Designing an antibody Fv against fluorescence recovery protein

The target is the cyanobacterial fluorescence recovery protein, which helps switch off photoprotection by the orange carotenoid protein. The site is mainly a helix near its C-terminus and the loop leading into it, with the N-terminal segment nearby.

Target sequence: MMQVSEITWTETEKEIAQQAFKKAYDREIMALIDYVQDQSDKIAKIEDVWYLHDFLSARRHQIDGKYDYRYSVLLFVFAQLLKEGWLYLEDIQGLEREKVSKISALSRM

Starting Fv: VH: QVQLQQSGAELMKPGASVKISCKATGYNVKDYYTEWVKQRPGHGLEWIGEIVPGIDLINYNEKFKGKATFTADTSSNTAYMQLSSLTSEDSAVYYCARFSLDSENSRFYWGQGTSVTVSS VL: DIKMTQSPSSMYASLGERVTITCKASQDINSKVSWFQQKPGKSPKTLIYRASNLADGVPSRFSGSGSGQDYSLTISSLEYEDMGIYYCLQNNIVPLTFGSGTKLEIK

Backbone model:
Amino acid sequence: MMQVSEITWTETEKEIAQQAFKKAYDREIMALIDYVQDQSDKIAKIEDVWYLHDFLSARRHQIDGKYDYRYSVLLFVFAQLLKEGWLYLEDIQGLEREKVSKISALSRM
Amino acid sequence: QVQLQQSGAELMKPGASVKISCKATGYNVKDYYTEWVKQRPGHGLEWIGEIVPGIDLINYNEKFKGKATFTADTSSNTAYMQLSSLTSEDSAVYYCARFSLDSENSRFYWGQGTSVTVSS
Amino acid sequence: DIKMTQSPSSMYASLGERVTITCKASQDINSKVSWFQQKPGKSPKTLIYRASNLADGVPSRFSGSGSGQDYSLTISSLEYEDMGIYYCLQNNIVPLTFGSGTKLEIK
């Protein structure tokens, strides 16, 4: 079990984290919107509609659960977003160097 | 015991490239920062950047992007810095250093330095 | 980028004198400060890490202190072997940045 030390976030770091979190979220939502638009153009029968409904329901639950803005777990959230390609390391530059390296290490687990 | 052994002095012509090696002993290079530092007479110490091979983390000082390129060979436990398009401004002593990812062991271990001289 | 303002740039001191060198960071760096000594023709030697921790093999006359933006290195009783150039470094925020150095000479 990885031991998580008590982690302090400065006001500057909180601003960076909020912007990075929003950037990753906006990227994922834009990708989702693009996917829905593409699939909507391909609807030919009722089964296509039910597939899209089921997909969106599942995706909403995944996104709602993943984007958890509590500072106690934020390093893990950023690591997951980095692994999935929604967050880039450049988005979190300005955080303490140790936080950036921990996020990068966690993303490879 | 931790040791960093750097490659020997280099005399280079302008426009050439040079590759400096930093062989690590007593630890696995993949698990630590390898820092690169430039020192010109009268200019103090200047951080070039760092690499952590095991997590694919590379940070360059913006001043050295395009000038310096970091690589590592984990099978030989050696980190490398390549300097491209050499000019007289690149004449310096270059150091590698090890730094831990764990803040409790945030101590630098320095290589002996590599002198690079770029002749006009 | 975090600027490390080191002072003085040079100084003369007598044997046995208490010497203090300061570094001021342009923002809070969470005590992520190292101090190095460099003698002519040699690589830097780590004296202090994480603001106040004495590195192995460094004489106890060396100490570090400070927090937030303000840090200092103190030599309690100067000896001949302490001549050289001293640097601070912040390692909290990339890019890592050094102070400009303090040349310490003995009268």

Binder residues carry H: for the heavy chain or L: for the light chain, and target residues have no prefix. Numbering is sequential along each chain. All structures and effects here come from computed assessments of the interface, and none from experiment.

At the start, the target's R97 forms salt bridges with H:E35 and H:E50 and lies against H:Y33, H:F99, L:V94 and L:L96. CDR-H2 follows the helix from S101 to R108, while the light chain meets E96 and E98. Each variant is built on, and compared with, the best design so far, called the working design.

1. L:N91Y/L:L96F is predicted to weaken binding greatly. In the working design, CDR-L3 residue L:N91 only grazes R97, while L:L96 rests against it. Two aromatic rings may crowd the arginine, but the variant has no reliable modelled pose, and neither change can be blamed individually.

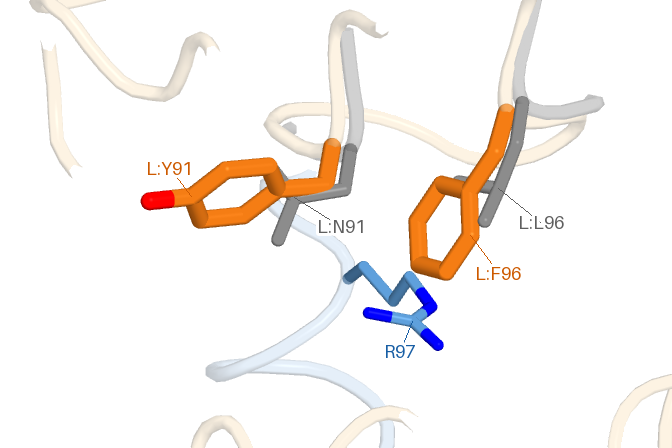
L:N91Y/L:L96F near R97, overlaid on the earlier design's pose, with old side chains gray, new ones orange and target residues blue. The close-ups each come from a single predicted structure, whose polar contacts are dashed; the text follows the consensus of the predictions, so the two can differ.

2. H:Y33D leaves predicted affinity about the same. The CDR-H1 tyrosine lies against R97 and hydrogen-bonds to S101, whereas aspartate forms a salt bridge with R97. H:F99 loses its packing on R97, but H:E50 and the H:S100 backbone gain contacts there, and H:L101 meets S101. Gains and losses seem to balance, and the tyrosine stays.

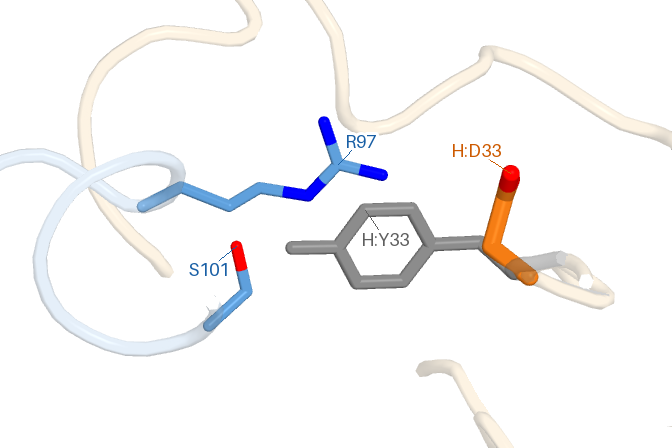
H:Y33D with target residues R97 and S101.

3. H:G54L/H:F99Y scores below the working design. The changes replace a CDR-H2 glycine whose backbone hydrogen-bonds to R108 and a CDR-H3 ring that sits against R97. Both add bulk, which may be hard to accommodate, but no dependable pose emerges to show the cause.

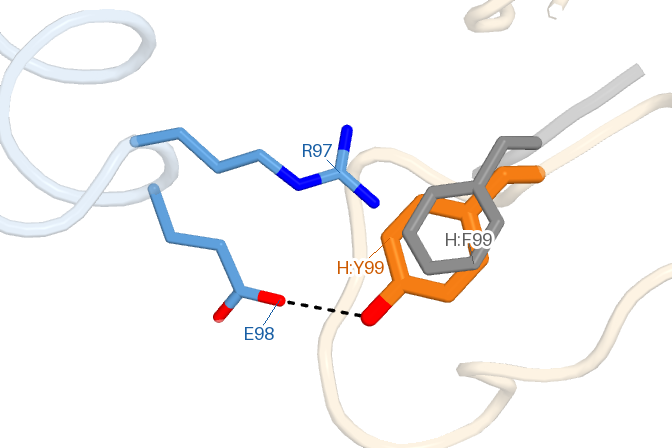
H:F99Y with target residues R97 and E98.

4. H:S103R is less likely to bind, by the model. The CDR-H3 serine hydrogen-bonds to E98, and arginine could in principle make a salt bridge there. The variant's placement is too uncertain to tell, though the longer side chain may simply not fit.

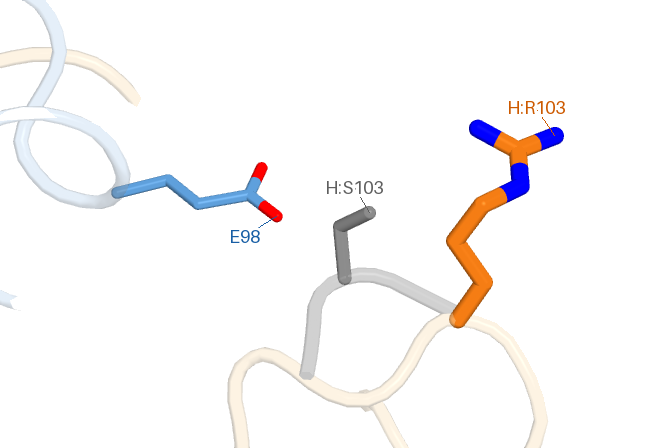
H:S103R near E98, overlaid on the earlier design's pose.

5. L:I93W is predicted to strengthen binding. Isoleucine at this CDR-L3 position packs only against E96, while tryptophan also reaches T10, E13 and L95. Its neighbour L:N92 gains a hydrogen bond to E96. The broad indole ring probably helps by covering both the loop and the N-terminal segment. This variant becomes the working design.

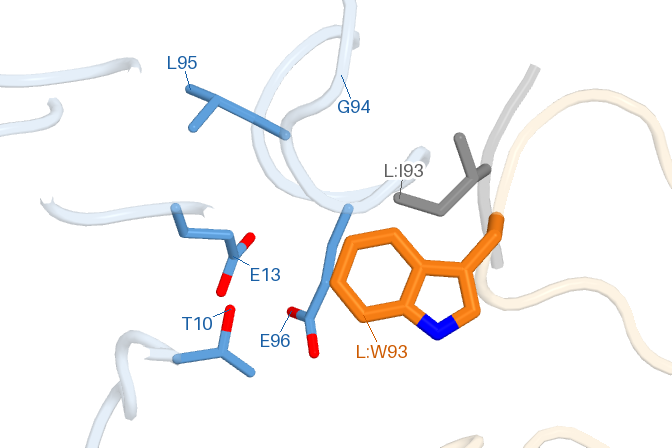
L:I93W with target residues T10, E13, G94, L95 and E96.

6. With H:I55Q, predicted affinity is lower. The CDR-H2 isoleucine lies along the helix against S101, S104, A105 and R108. Glutamine keeps the backbone hydrogen bond to S104 and the contact with A105, but gives up the other packing. It hydrogen-bonds to S101 while H:Y33 loses its own bond to that serine. Nonpolar coverage appears to be worth more here than a new polar partner.

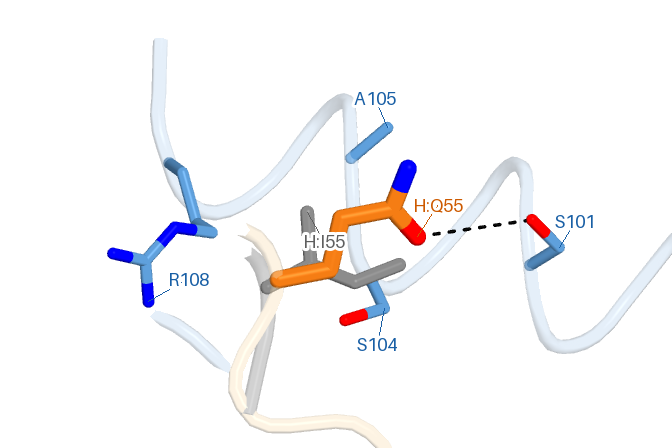
H:I55Q with target residues S101, S104, A105 and R108.

7. H:D56Y/L:N92R scores above the working design. In CDR-H2, a salt bridge to R108 gives way to a tyrosine lying against that residue. In CDR-L3, arginine turns a hydrogen bond with E96 into a salt bridge and keeps the backbone bond to R97. L:K32 now pairs with E96 too. Better charge matching on the acidic loop is a plausible reason, as is the ring on R108, but their shares cannot be separated. Both changes are carried forward.

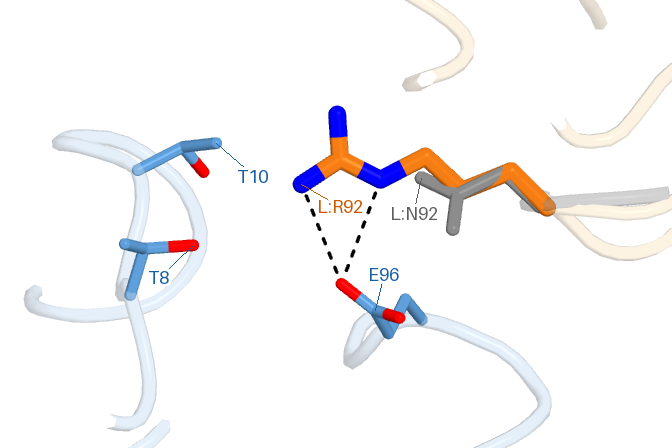
L:N92R with target residues T8, T10 and E96.

8. H:I55L/H:Y56F makes little difference to predicted binding. Leucine still covers S104 and A105 and makes a backbone hydrogen bond to S104, although it no longer packs against R108. Phenylalanine rests on R108 as tyrosine does. This suggests that another sizeable aliphatic residue serves at H:55 and that the hydroxyl at H:56 is dispensable. The pair is not adopted.

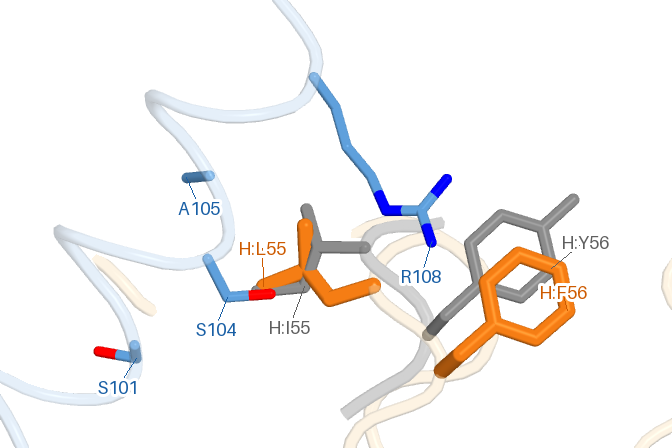
H:I55L/H:Y56F with target residues S101, S104, A105 and R108.

9. H:I55S/L:R92S scores far below the working design. Serine at H:55 only brushes L89, S104 and R108, losing the isoleucine's close fit to the helix. Serine at L:92 keeps the backbone bond to R97 but offers E96 a hydrogen bond in place of a salt bridge and packing. A new backbone bond from L:N91 to R97 does not appear to compensate. Either change could account for much of the drop.

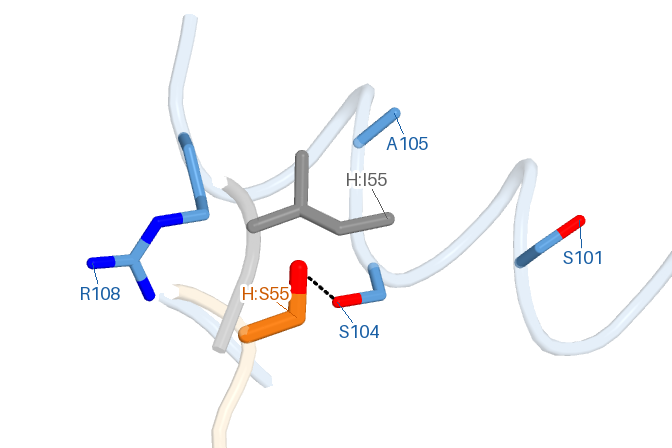
H:I55S with target residues S101, S104, A105 and R108.

10. H:G54S/H:S103T scores about level with the working design. H:G54 now makes only glancing contact with R108, as does its replacement. Threonine at H:103 sits more closely against E98 than serine does, with no evident benefit. Small residues seem tolerated at both positions, and the working design stands.

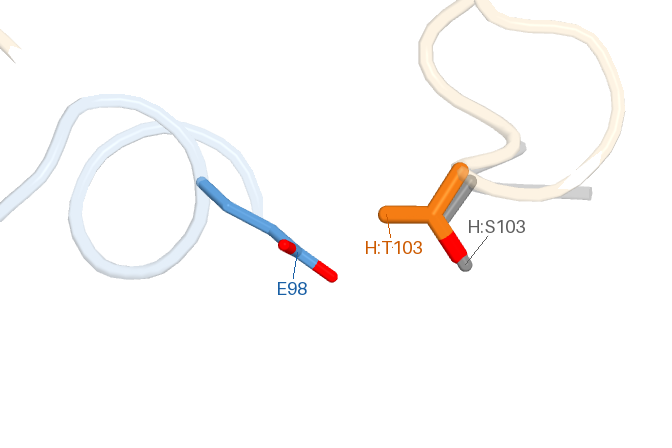
H:S103T with target residue E98.

11. For H:L57I/L:L96F, predicted affinity is much lower. The original leucines rest against S101 and R97 respectively, and the variant yields no trustworthy pose. L:L96F also appears in variant 1, which casts suspicion on a ring at that position. It is never tested alone, however, and the altered branching at H:57 could also matter.

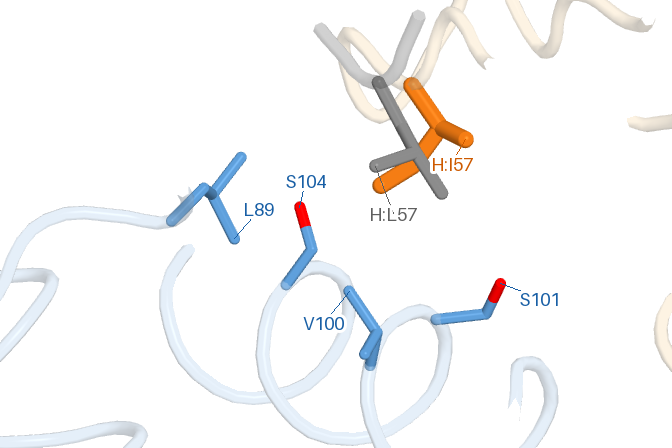
H:L57I with target residues L89, V100, S101 and S104.

12. H:Y33L is far less likely to bind, by the model. Leucine makes only faint contact with R97 and cannot hydrogen-bond to S101. L:R92 also ends up near the like-charged K99. Since aspartate is tolerated at H:33 in variant 2, the position seems to need a real interaction with R97, through either a ring or a negative charge.

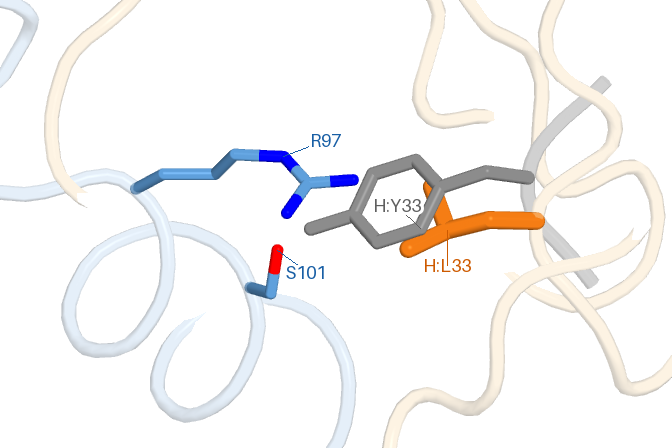
H:Y33L with target residues R97 and S101.

13. L:W93N is predicted to weaken binding sharply. Asparagine merely skims G94, E96 and R97, giving up the tryptophan's packing against T10, E13, L95 and E96. L:R92 loses its salt bridge with E96 as well. Together with variant 5, this suggests that the large ring both supplies contact surface and steadies its neighbour.

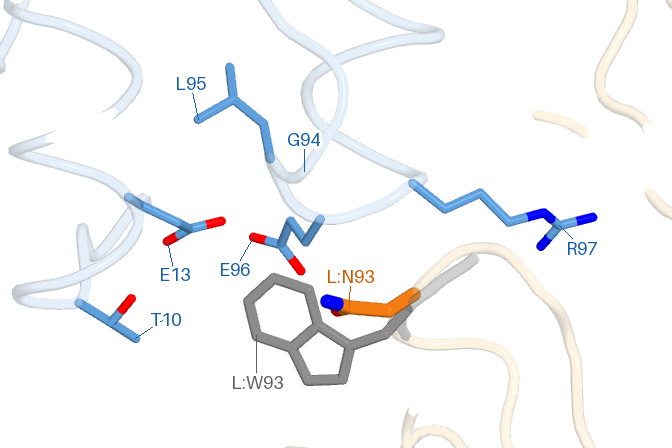
L:W93N with target residues T10, E13, G94, L95, E96 and R97.

14. L:K32G scores below the working design. The CDR-L1 lysine forms salt bridges with E96 and E98, whereas glycine has no lasting contact with the target. L:N91 gains a backbone hydrogen bond to R97, but that seems a poor trade for a positive charge beside these glutamates.

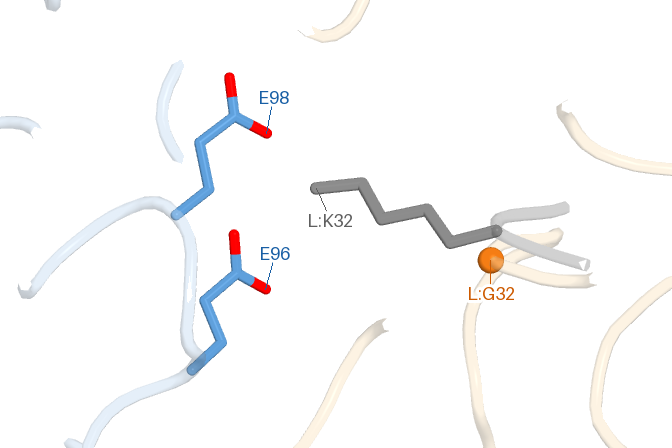
L:K32G with target residues E96 and E98.

15. With H:F99L, predicted affinity is essentially unchanged. Leucine has much less contact with R97 than phenylalanine has, and L:N91 again picks up a backbone bond to the arginine. The ring at H:99 appears dispensable, though the change is not kept.

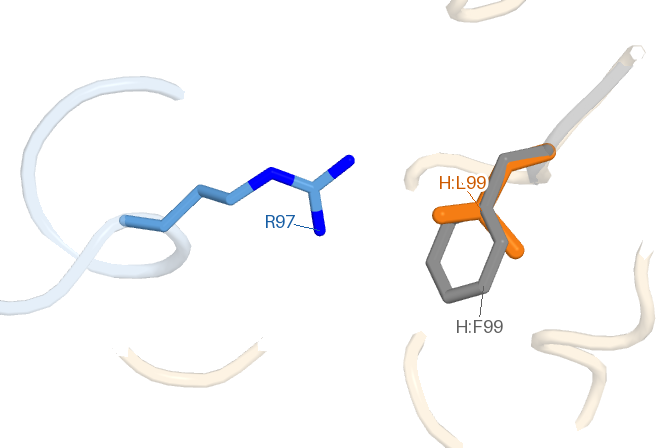
H:F99L with target residue R97.

16. H:F99V is predicted to strengthen binding. Valine gives up the ring's packing against R97 and makes no consistent target contact, so the contacts do not explain the gain. A smaller, beta-branched residue might ease crowding or shape CDR-H3 more favorably. This variant becomes the working design.

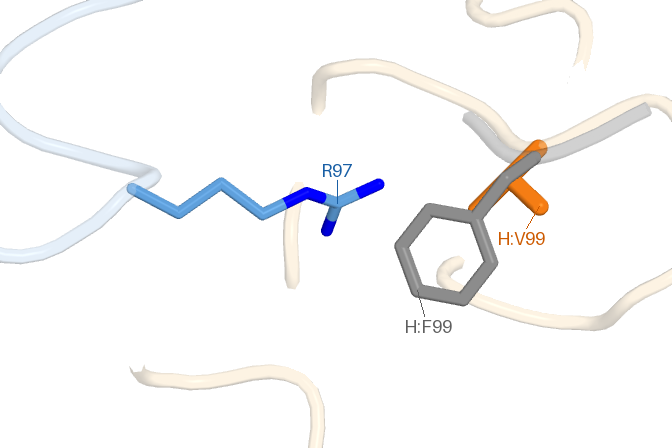
H:F99V with target residue R97.

The best design overall carries H:D56Y/H:F99V/L:N92R/L:I93W. It scores far above the starting Fv, although its modelled interface is only moderately certain.

Final Fv: VH: QVQLQQSGAELMKPGASVKISCKATGYNVKDYYTEWVKQRPGHGLEWIGEIVPGIYLINYNEKFKGKATFTADTSSNTAYMQLSSLTSEDSAVYYCARVSLDSENSRFYWGQGTSVTVSS VL: DIKMTQSPSSMYASLGERVTITCKASQDINSKVSWFQQKPGKSPKTLIYRASNLADGVPSRFSGSGSGQDYSLTISSLEYEDMGIYYCLQNRWVPLTFGSGTKLEIK

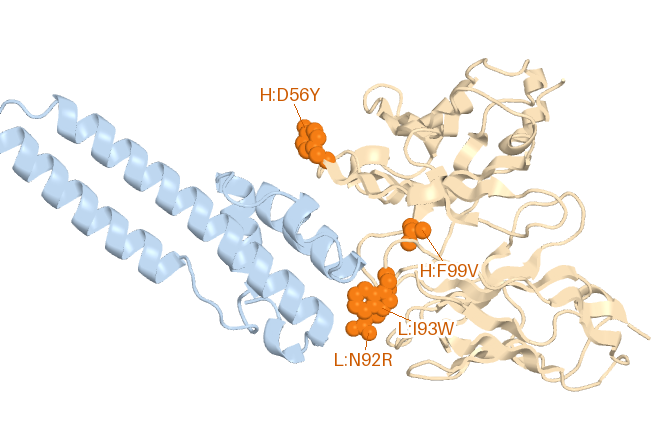
The final complex, with the target pale blue, the binder pale orange and side chains that differ from the start shown as orange spheres.

The predictions favor a binder that encloses R97 with acidic and nonpolar side chains. H:E35 and H:E50 supply the salt bridges and L:V94 adds packing, though none of these is varied. H:33 suits tyrosine or aspartate, L:96 is safest as leucine, and H:99 does best as valine.

On the acidic loop, the model prefers lysine at L:32 for E96 and E98, and a large ring at L:93 reaching T10, E13 and L95. Arginine at L:92 pairs with E96, though it sits near K99. Along the helix, the favored designs have isoleucine or leucine at H:55, an aromatic residue at H:56 against R108, and leucine at H:57 against S101. The support for L:92 and H:56 comes only from paired changes.

The predictions argue against polar replacements at H:55 or L:93, leucine at H:33, loss of the charge at L:32 and arginine at H:103. Extra bulk at H:54 or around R97 also calls for caution, although those changes are only tested in pairs.